The target is adenylyl-sulfate kinase from Actinomycetes, possibly a single domain of it.

Target sequence: MTQKPVLVVLGGLPGSGKTTLARELARATRAVHVRIDTLEQAIVQSSLAVPDAAEAGYAAGARVALDNLRLGLPVVADCVNPVRASQEGWRGVADEAGVRIVEVHVVCSDPVEHRRRVEERVADIPGHRQPTWSDVASRSLDAWPEATVVDTAGRSPAALADEVRALVG

Starting binder sequence: MYSEEELRERAEEAKERAEELKEEYPDLYREVLRRFGGPFIFAFLFYKIEEALDHPEEFEDYDKLREQLSHRLLILEEILDEVEAKA

In silico complex, binder last:
């Protein structure tokens, strides 16, 4: 079948396993991996001297995603996606590109494993400060009813990537 | 630029105007979003306005933020005026 590219949005708290899954999925599908944390860190570390990126990382990521979707390249967006506004933003990108969107809320349902992942993460974005478990545990996320929930607790990244690929079709 | 009351009222009205375009003239709605900076910039304008007005103490320079948001909303309103004339 002639395939328009698909926009996959993997959202979830830090330590949920979303970035590991995003990398597995992007490698398997040859998708462009758009990691919002990477963009936000670049903005915050820039000479703009801002204390946080606010919506700028999402806005920039959305434009990168749109450009690549229009080239026929699938995109995996990787972000916390914490508020209805960001969830709506991704749907707006898919609408503008004329492509299908797959929304996945990545969770780790085992709180001991989730805490360990947060506390033992190795920074792979230069200068990026990792959140504490307290930061993660106290974070409130807006409901995301459109998303399929994928639970990473006790599961291999490869098996999870296959599950998400099945949602993409 | 806008008082707190004006900013809240005008943001609600602009959101309603955009939703009406989305329902009746979706291509014009997409034009509004494109001209304003895309769907994230559009959605976050309203999110940020609510955050600023509901939690001003959470922002280092609230008055400057409110002025910036007012200016952005004015731009959106001008785009809506121009696009709605095409309806």
């Amino acid at each position: 079948m002639t395939q328009k590219p698909v926009l996959v949005v993997l959202g979830g708290l830090p330590g949920s396993g979303k970035t590991t899954l995003a990398r597995e999925l992007a490698r398997a599908t040859r998708a462009v991996h758009v990691r919002i944390d990477t963009l936000e860190q670049a903005i915050v570390q820039s000479s703009l001297a801002v204390p946080d990126a606010a919506e700028a990382g999402y806005a920039a990521g959305a434009r990168v995603a749109l450009d690549n979707l229009r080239l026929g390249l699938p995109v995996v967006a990787d972000c916390v996606n914490p508020v209805r506004a960001s969830q709506e933003g991704w749907r707006g990108v898919a609408d503008e590109a004329g492509v299908r969107i797959v929304e996945v809320h990545v969770v780790c349902s085992d709180p001991v494993e989730h805490r360990r992942r947060v506390e033992e993460r190795v920074a792979d974005i230069p200068g990026h400060r990792q959140p504490t478990w307290s930061d993660v545990a106290s974070r409130s996320l807006d409901a995301w009813p459109e998303a399929t929930v994928v639970d990473t607790a006790g599961r291999s990244p490869a098996a999870l990537a296959d599950e998400v690929r099945a949602l993409v079709g | 630029m806008y008082s707190e009351e004006e900013l809240r009222e005008r943001a609600e009205e602009a959101k309603e105007r955009a939703e009406e375009l989305k329902e009746e003239y979706p291509d014009l709605y997409r034009e509004v979003l494109r001209r304003f900076g895309g769907p994230f910039i559009f959605a976050f304008l309203f999110y940020k306005i609510e955050e600023a007005l509901d939690h001003p103490e959470e922002f280092e320079d609230y008055d400057k933020l409110r002025e910036q948001l007012s200016h952005r909303l004015l731009i959106l309103e001008e785009i809506l005026d121009e696009v709605e004339a095409k309806a």

Every structure and every effect on binding described here is a computational prediction, and none has been measured.

With Phe40Trp and Tyr47Ser, the predicted affinity of the binder for the target falls sharply. Both positions lie in the binder's third helix, where Phe40 nestles among the target's Tyr58, Ala59, Ala62, Ser86, Gly89, Trp90 and Val93, and Tyr47 covers target Val83 and Ala85. The variant has no reliable placement on the target. Tryptophan may be too bulky for the pocket and serine too small for the neighboring patch, but their effects cannot be separated. The starting design remains the parent sequence, on which the next variant is built.

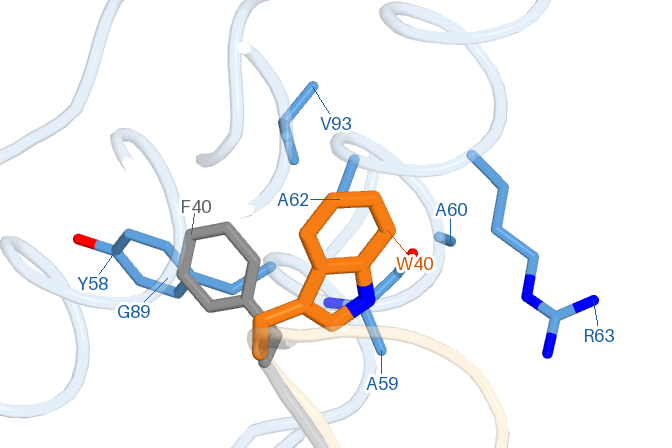
Phe40Trp overlaid on the parent's pose, with the old side chain in gray, the new one in orange and target residues, including Tyr58, Ala62 and Val93, in blue. The close-ups each come from a single predicted structure, whose polar contacts are dashed; some don't hold up in repeat predictions, and the text doesn't count them.

As a variant of the parent sequence, Leu33Val with Ala43His is predicted to be a stronger binder. In the second helix, Leu33 has no consistent contact, while valine just grazes target Glu96. In the third helix, histidine keeps alanine's contact with target Ala85 and also reaches Glu88. This wider coverage is a plausible source of the gain, though neither mutation is tested alone. Both are carried forward.

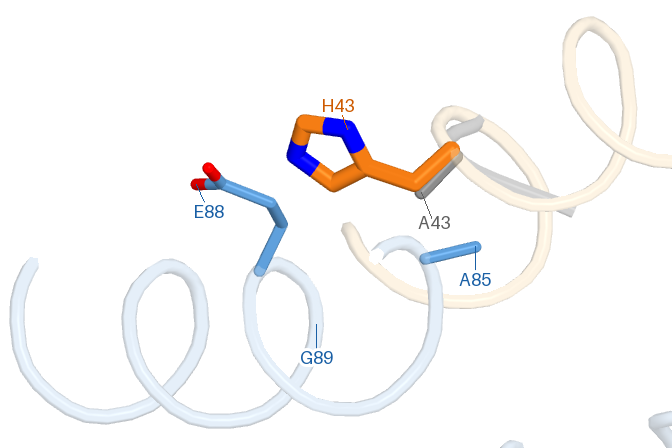
Ala43His beside target Ala85, Glu88 and Gly89.

In the Pro39Val and Ile41Asn variant, modelled recognition of the target is much poorer. Early in the third helix, Pro39 rests against target Gly89, Gly92 and Val93, and valine keeps only the two glycines. Ile41 lies against target Ala59, whereas the polar asparagine only brushes Ala59 and Glu55. The binder's Phe44 also loses target Val83, so the cost probably reflects thinner nonpolar packing along the helix. Neither mutation is kept.

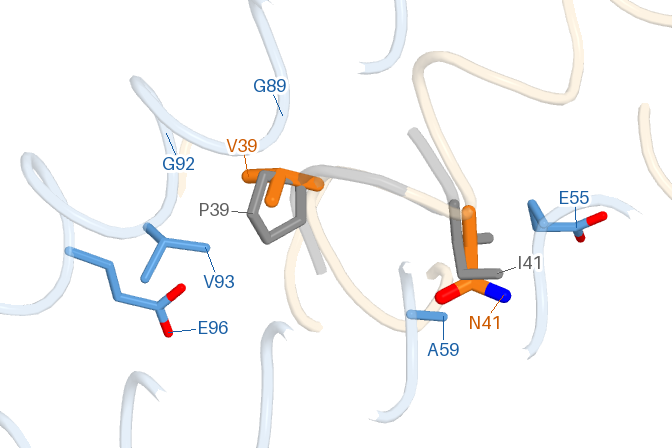
Pro39Val and Ile41Asn with target Glu55, Ala59, Gly89, Gly92 and Val93.

With Gly37Phe and His43Asp, computed affinity drops steeply. In the parent sequence, the loop residue Gly37 makes a backbone hydrogen bond to target Arg63, and His43 lies against target Ala85 and Glu88. No trustworthy complex emerges for the variant. Phenylalanine may distort a loop that relies on glycine's flexibility, and aspartate would bring a negative charge close to the target's Glu88. The pair is dropped.

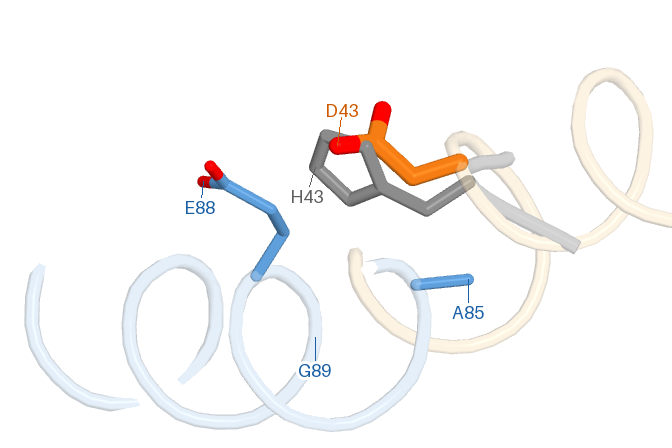
His43Asp superimposed on the parent's pose, near target Ala85, Glu88 and Gly89.

The variant combining Arg30Asn with His43Asp is expected to be a far weaker binder than the parent sequence. Arg30, in the second helix, forms a salt bridge with target Asp95 that a short, neutral asparagine could not reproduce. Aspartate at position 43 may again be repelled by target Glu88. Both explanations rest on the parent's contacts, since the variant's position on the target is uncertain. The parent sequence stands.

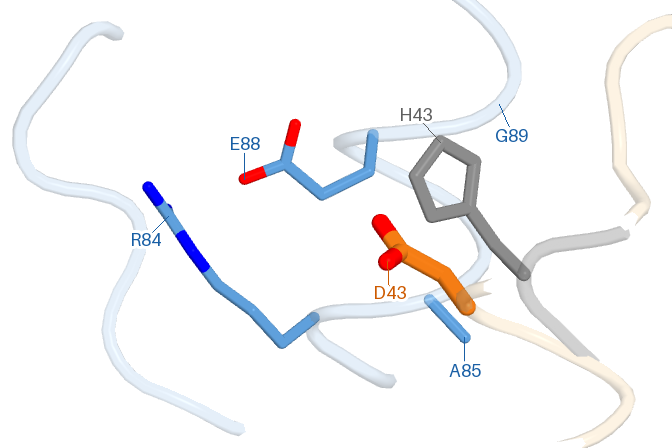
His43Asp laid onto the parent's pose, with target Arg84, Ala85, Glu88 and Gly89.

In the Val33Arg and Pro39Leu variant, predicted recognition is far poorer. Val33 only skims target Glu96, and although an arginine might in principle pair with that acid, no dependable bound structure supports the idea. Pro39 fits against target Gly89, Gly92 and Val93, where the glycines allow a close approach. Leucine may fit that surface less well than the compact proline ring. Both mutations are discarded.

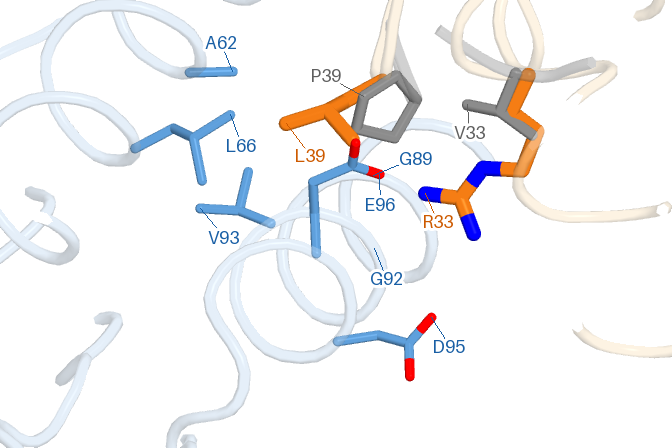
Pro39Leu and Val33Arg with target residues including Gly89, Gly92, Val93 and Glu96.

With Arg30Leu and Tyr47Arg, the binder's modelled affinity falls. Leu30 gives up the salt bridge to target Asp95 and makes only glancing contact with Asp95 and Glu96. Arg47 still lies across target Val83 and Ala85, as tyrosine does, and adds a salt bridge to target Asp142. The new ion pair apparently does not make up for losing the old one together with the aromatic ring, and neither mutation is retained.

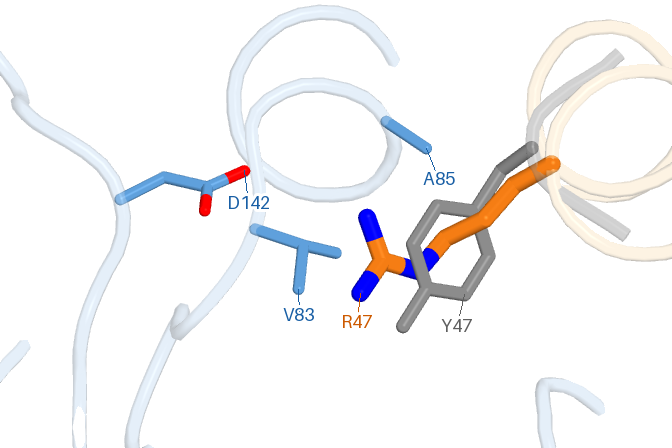
Tyr47Arg with target Val83, Ala85 and Asp142.

As a variant of the parent sequence, His43Lys with Phe44Ala is predicted to be a much weaker binder. Phe44, in the third helix, spans target Glu55, Val83, Ala85 and Ser86, and a methyl group could cover little of that surface. Lysine would complement the charge of target Glu88, which His43 touches, but the variant cannot be placed with any certainty. Loss of the phenyl ring is a likely contributor. The parent sequence is unchanged.

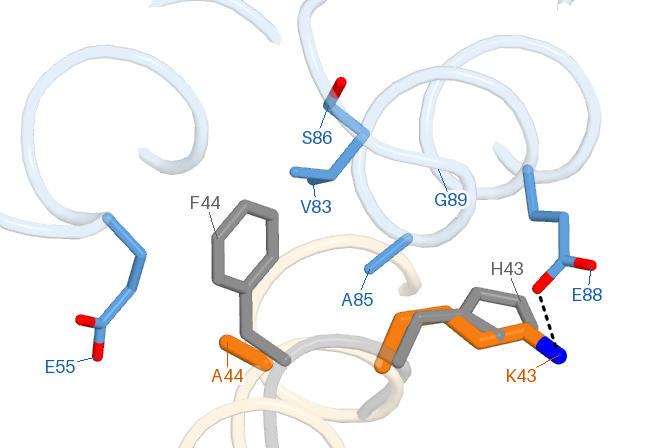
Phe44Ala and His43Lys with target Glu55, Val83, Ala85, Ser86 and Glu88.

In the Gly38Ala and Ile41Lys variant, computed recognition of the target is much worse. The parent's loop residue Gly38 lightly touches target Arg63, and Ile41 rests on target Ala59. The variant settles into no convincing binding mode. Alanine may restrict the turn into the third helix, while lysine would put a positive charge on a nonpolar contact near target Arg63. Neither goes forward.

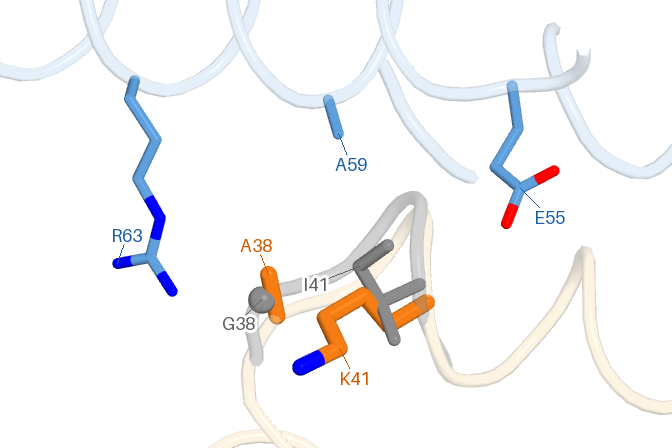
Ile41Lys and Gly38Ala with target Glu55, Ala59 and Arg63.

With Arg30Leu and His43Arg, predicted affinity falls a long way. Arg43 preserves histidine's contacts with target Ala85 and Glu88 and gains a salt bridge to the latter. However, position 30 loses its salt bridge to target Asp95 and has no lasting contact left, and the backbone hydrogen bond from binder Gly37 to target Arg63 disappears. Once more, a new ion pair elsewhere does not appear to rescue a variant lacking Arg30. Both mutations are set aside.

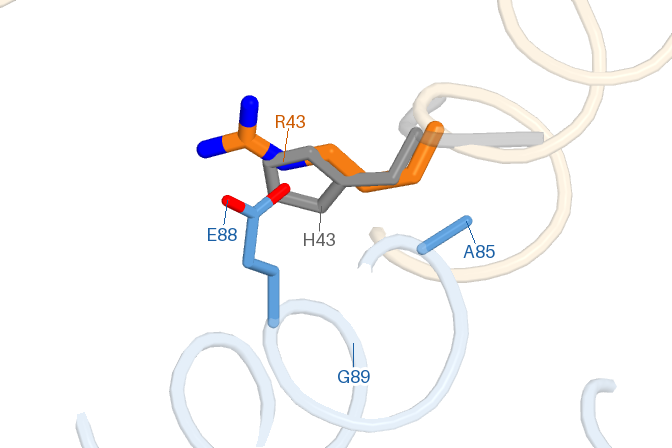
His43Arg beside target Ala85, Glu88 and Gly89.

As a single mutation of the parent sequence, Lys48Tyr gives a stronger predicted binder. Lys48, in the third helix, pairs with target Glu55 in the starting design but has no stable contact in the current parent. Tyrosine lies against both Ala54 and Glu55 of the target. The gain belongs to this mutation alone, probably because a fairly rigid ring supplies packing that the flexible lysine does not. Tyr48 joins the parent sequence.

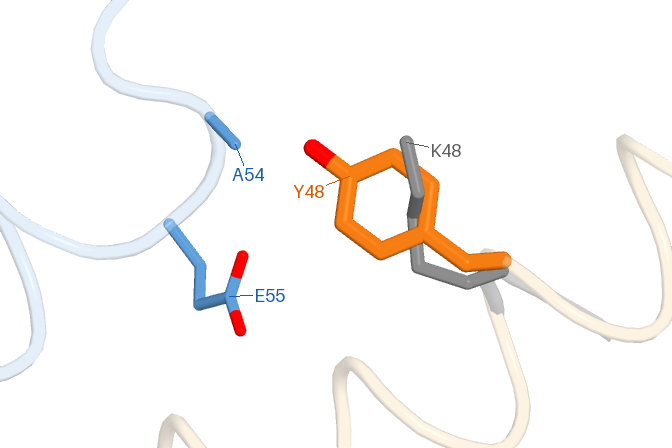
Lys48Tyr beside target Ala54 and Glu55.

In the Phe40Met and Ile41Phe variant, modelled recognition of the target is better. Met40 occupies the same pocket as phenylalanine, keeping target Tyr58, Ala59, Ala62, Ser86, Gly89 and Trp90 and losing only Val93. Phe41 extends isoleucine's contact with target Ala59 to Glu55 and Arg63, and binder Phe44 now reaches target Tyr58. A pliable methionine may let the helix settle while the new ring covers more surface, though the credit cannot be divided. Both mutations are carried forward.

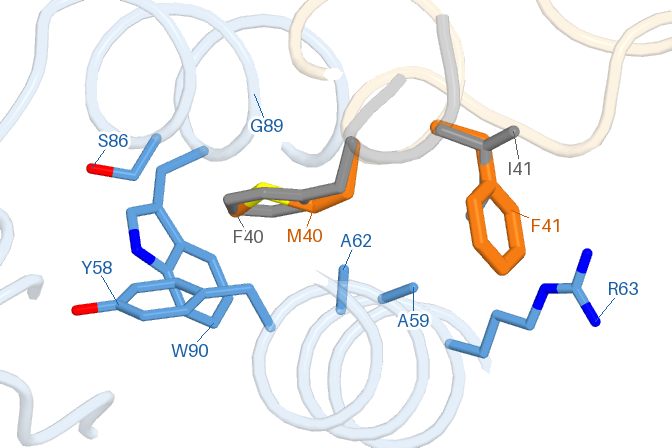
Phe40Met and Ile41Phe among target residues including Tyr58, Ala59, Arg63 and Trp90.

With Phe44Asn and Tyr48Trp, the expected affinity drops sharply. Phe44 touches target Glu55, Tyr58, Val83, Ala85 and Ser86, of which asparagine retains only Glu55. Trp48 stays against target Ala54 and exchanges tyrosine's packing on Glu55 for a hydrogen bond. The surface left uncovered at position 44 is the likelier cause, and neither mutation is kept.

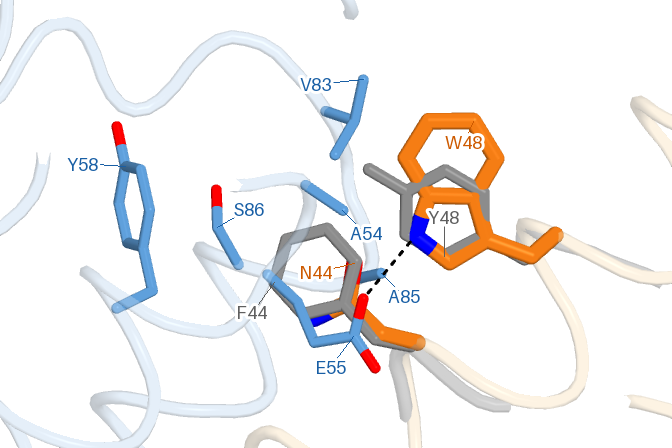
Phe44Asn and Tyr48Trp with target Ala54, Glu55, Tyr58, Val83, Ala85 and Ser86.

The variant carrying Arg30Tyr and Phe44Met is computed to be a weaker binder than the parent sequence. Tyr30 still touches target Asp95 but cannot form the salt bridge. Met44 holds target Glu55, Ala85 and Ser86 while losing Tyr58 and Val83. Elsewhere, binder His43 gains a hydrogen bond to target Glu88, but Pro39 parts from target Gly89 and Phe41 from target Arg63. The losses seem to outweigh the added bond, and the parent sequence stays.

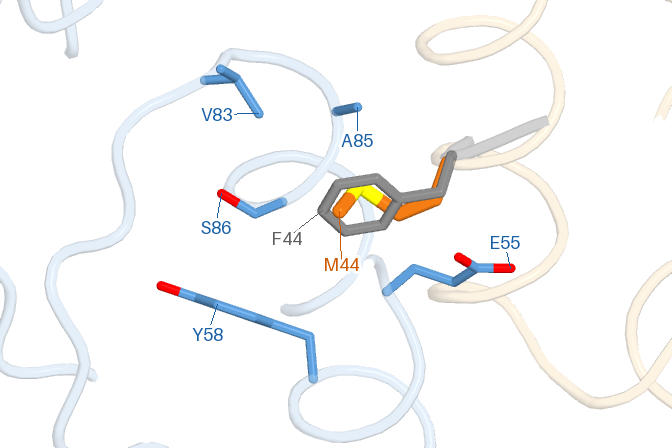
Phe44Met with target Glu55, Tyr58, Val83, Ala85 and Ser86.

In the Phe44Tyr variant, predicted recognition is intact, at about the parent's level. Tyrosine meets the same target residues as phenylalanine: Glu55, Tyr58, Val83, Ala85 and Ser86. This suggests that the ring does the work and the hydroxyl is merely tolerated. With no clear gain, the parent sequence keeps Phe44.

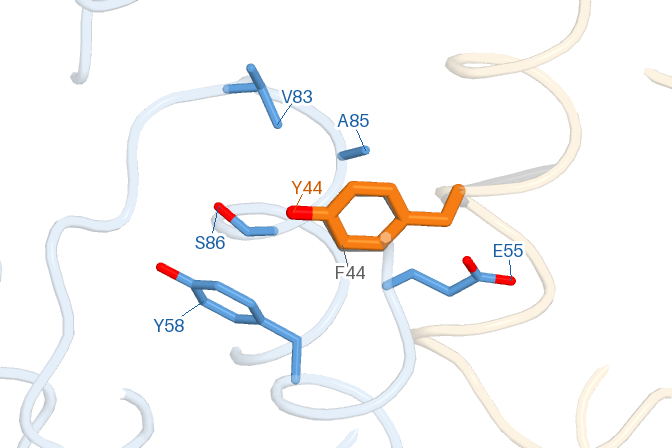
Phe44Tyr with target Glu55, Tyr58, Val83, Ala85 and Ser86.

With Phe44Ser and Tyr48Trp, modelled affinity falls. Like asparagine, serine keeps only target Glu55 from the broad footprint of Phe44, and Trp48 again touches target Ala54 and hydrogen-bonds to Glu55. A small polar residue seems a poor substitute for the ring. The decline is milder than with asparagine, a difference the contacts do not explain. This pair is also dropped.

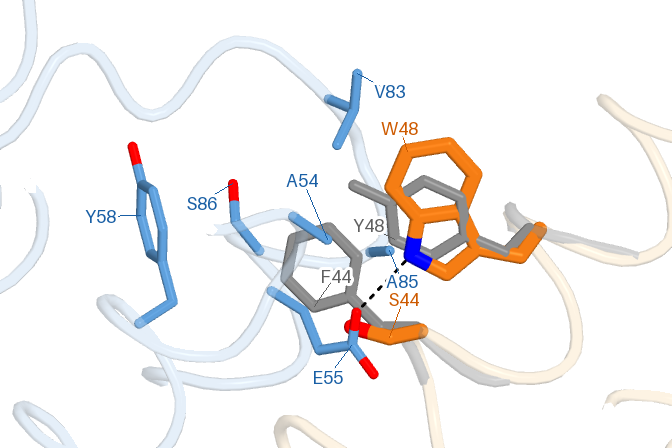
Phe44Ser and Tyr48Trp with target Ala54, Glu55, Tyr58, Val83, Ala85 and Ser86.

As a variant of the parent sequence, Tyr47Trp with Arg72His is a weaker predicted binder. Tryptophan covers target Val83 and Ala85 just as tyrosine does, gaining no new partner from its size. Arg72, in the binder's fourth helix, forms a salt bridge with target Glu55, whereas the shorter, mostly neutral histidine makes no persistent contact. The missing bridge is the more evident explanation, although it is not isolated. Neither mutation is adopted.

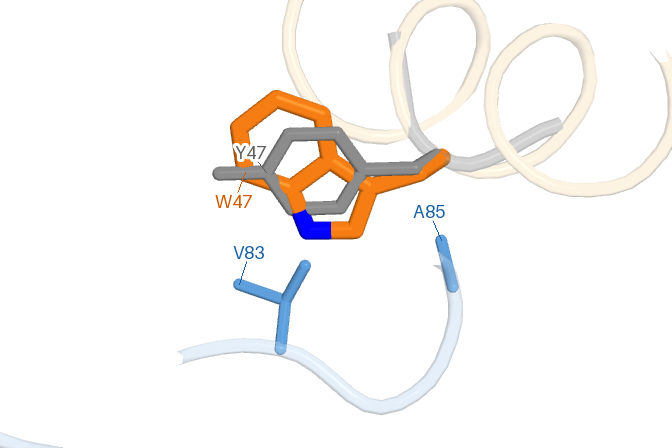
Tyr47Trp beside target Val83 and Ala85.

In the Tyr48Asn and Arg72Tyr variant, computed recognition of the target is far poorer. Asn48 hydrogen-bonds to target Glu55 but gives up tyrosine's packing against Ala54 and Glu55. Tyr72 loses the salt bridge to the same glutamate and finds no regular partner. Binder Phe41 also comes away from target Glu55 and Ala59, and Pro39 from target Gly89, which suggests a loosening along the third helix. The parent sequence is retained.

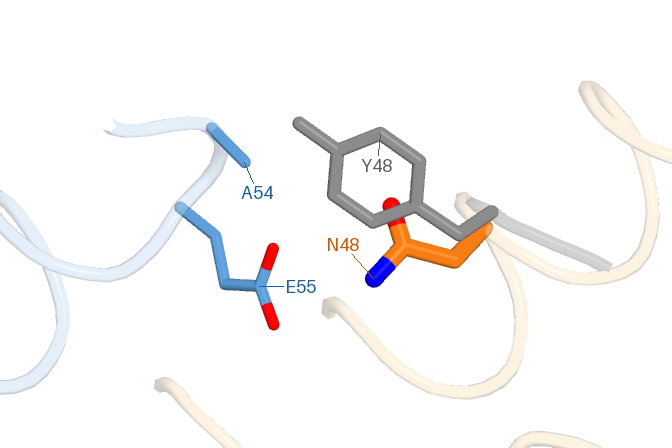
Tyr48Asn beside target Ala54 and Glu55.

The best design overall carries Leu33Val, Phe40Met, Ile41Phe, Ala43His and Lys48Tyr. It is predicted to bind far better than the starting design, and its interface is modelled with confidence.

Final binder sequence: MYSEEELRERAEEAKERAEELKEEYPDLYREVVRRFGGPMFFHFLFYYIEEALDHPEEFEDYDKLREQLSHRLLILEEILDEVEAKA

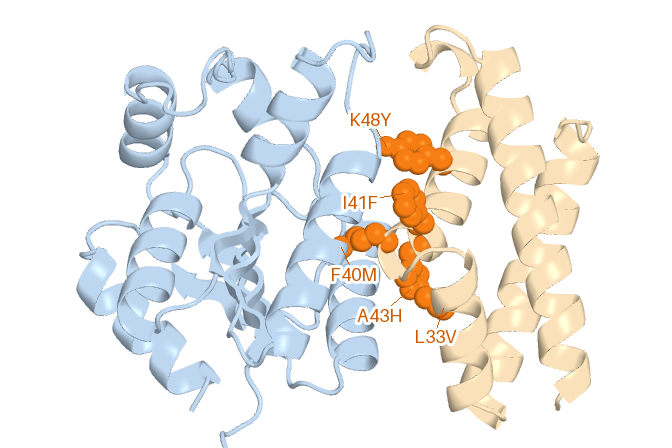
The whole final complex, with the target in pale blue, the binder in pale orange and the side chains that differ from the start as orange spheres.

For this target, the predictions favor a binder whose third helix presents a broad nonpolar and aromatic face. Compact Pro39 suits the surface at target Gly89, Gly92 and Val93. Methionine at position 40, in the pocket lined by target Tyr58 and Trp90, does best together with phenylalanine at 41 over target Ala59. Position 44 calls for phenylalanine or tyrosine to span target Glu55, Tyr58, Val83, Ala85 and Ser86. His43 against target Ala85 and Glu88, Tyr47 against target Val83 and Ala85, and Tyr48 against target Ala54 and Glu55 complete the face, with Tyr48 the only gain traced to a single mutation.

Around that face, the predictions favor keeping the salt bridges from binder Arg30 to target Asp95 and from binder Arg72 to target Glu55, along with the glycine loop whose backbone bonds to target Arg63. They disfavor small side chains at 44, polar or charged ones at 41, aspartate, lysine or arginine at 43, and replacement of Pro39 or the loop glycines, although these cautions all come from paired mutations. A new hydrogen bond or salt bridge is not expected to help when it comes at the price of aromatic packing or an established ion pair.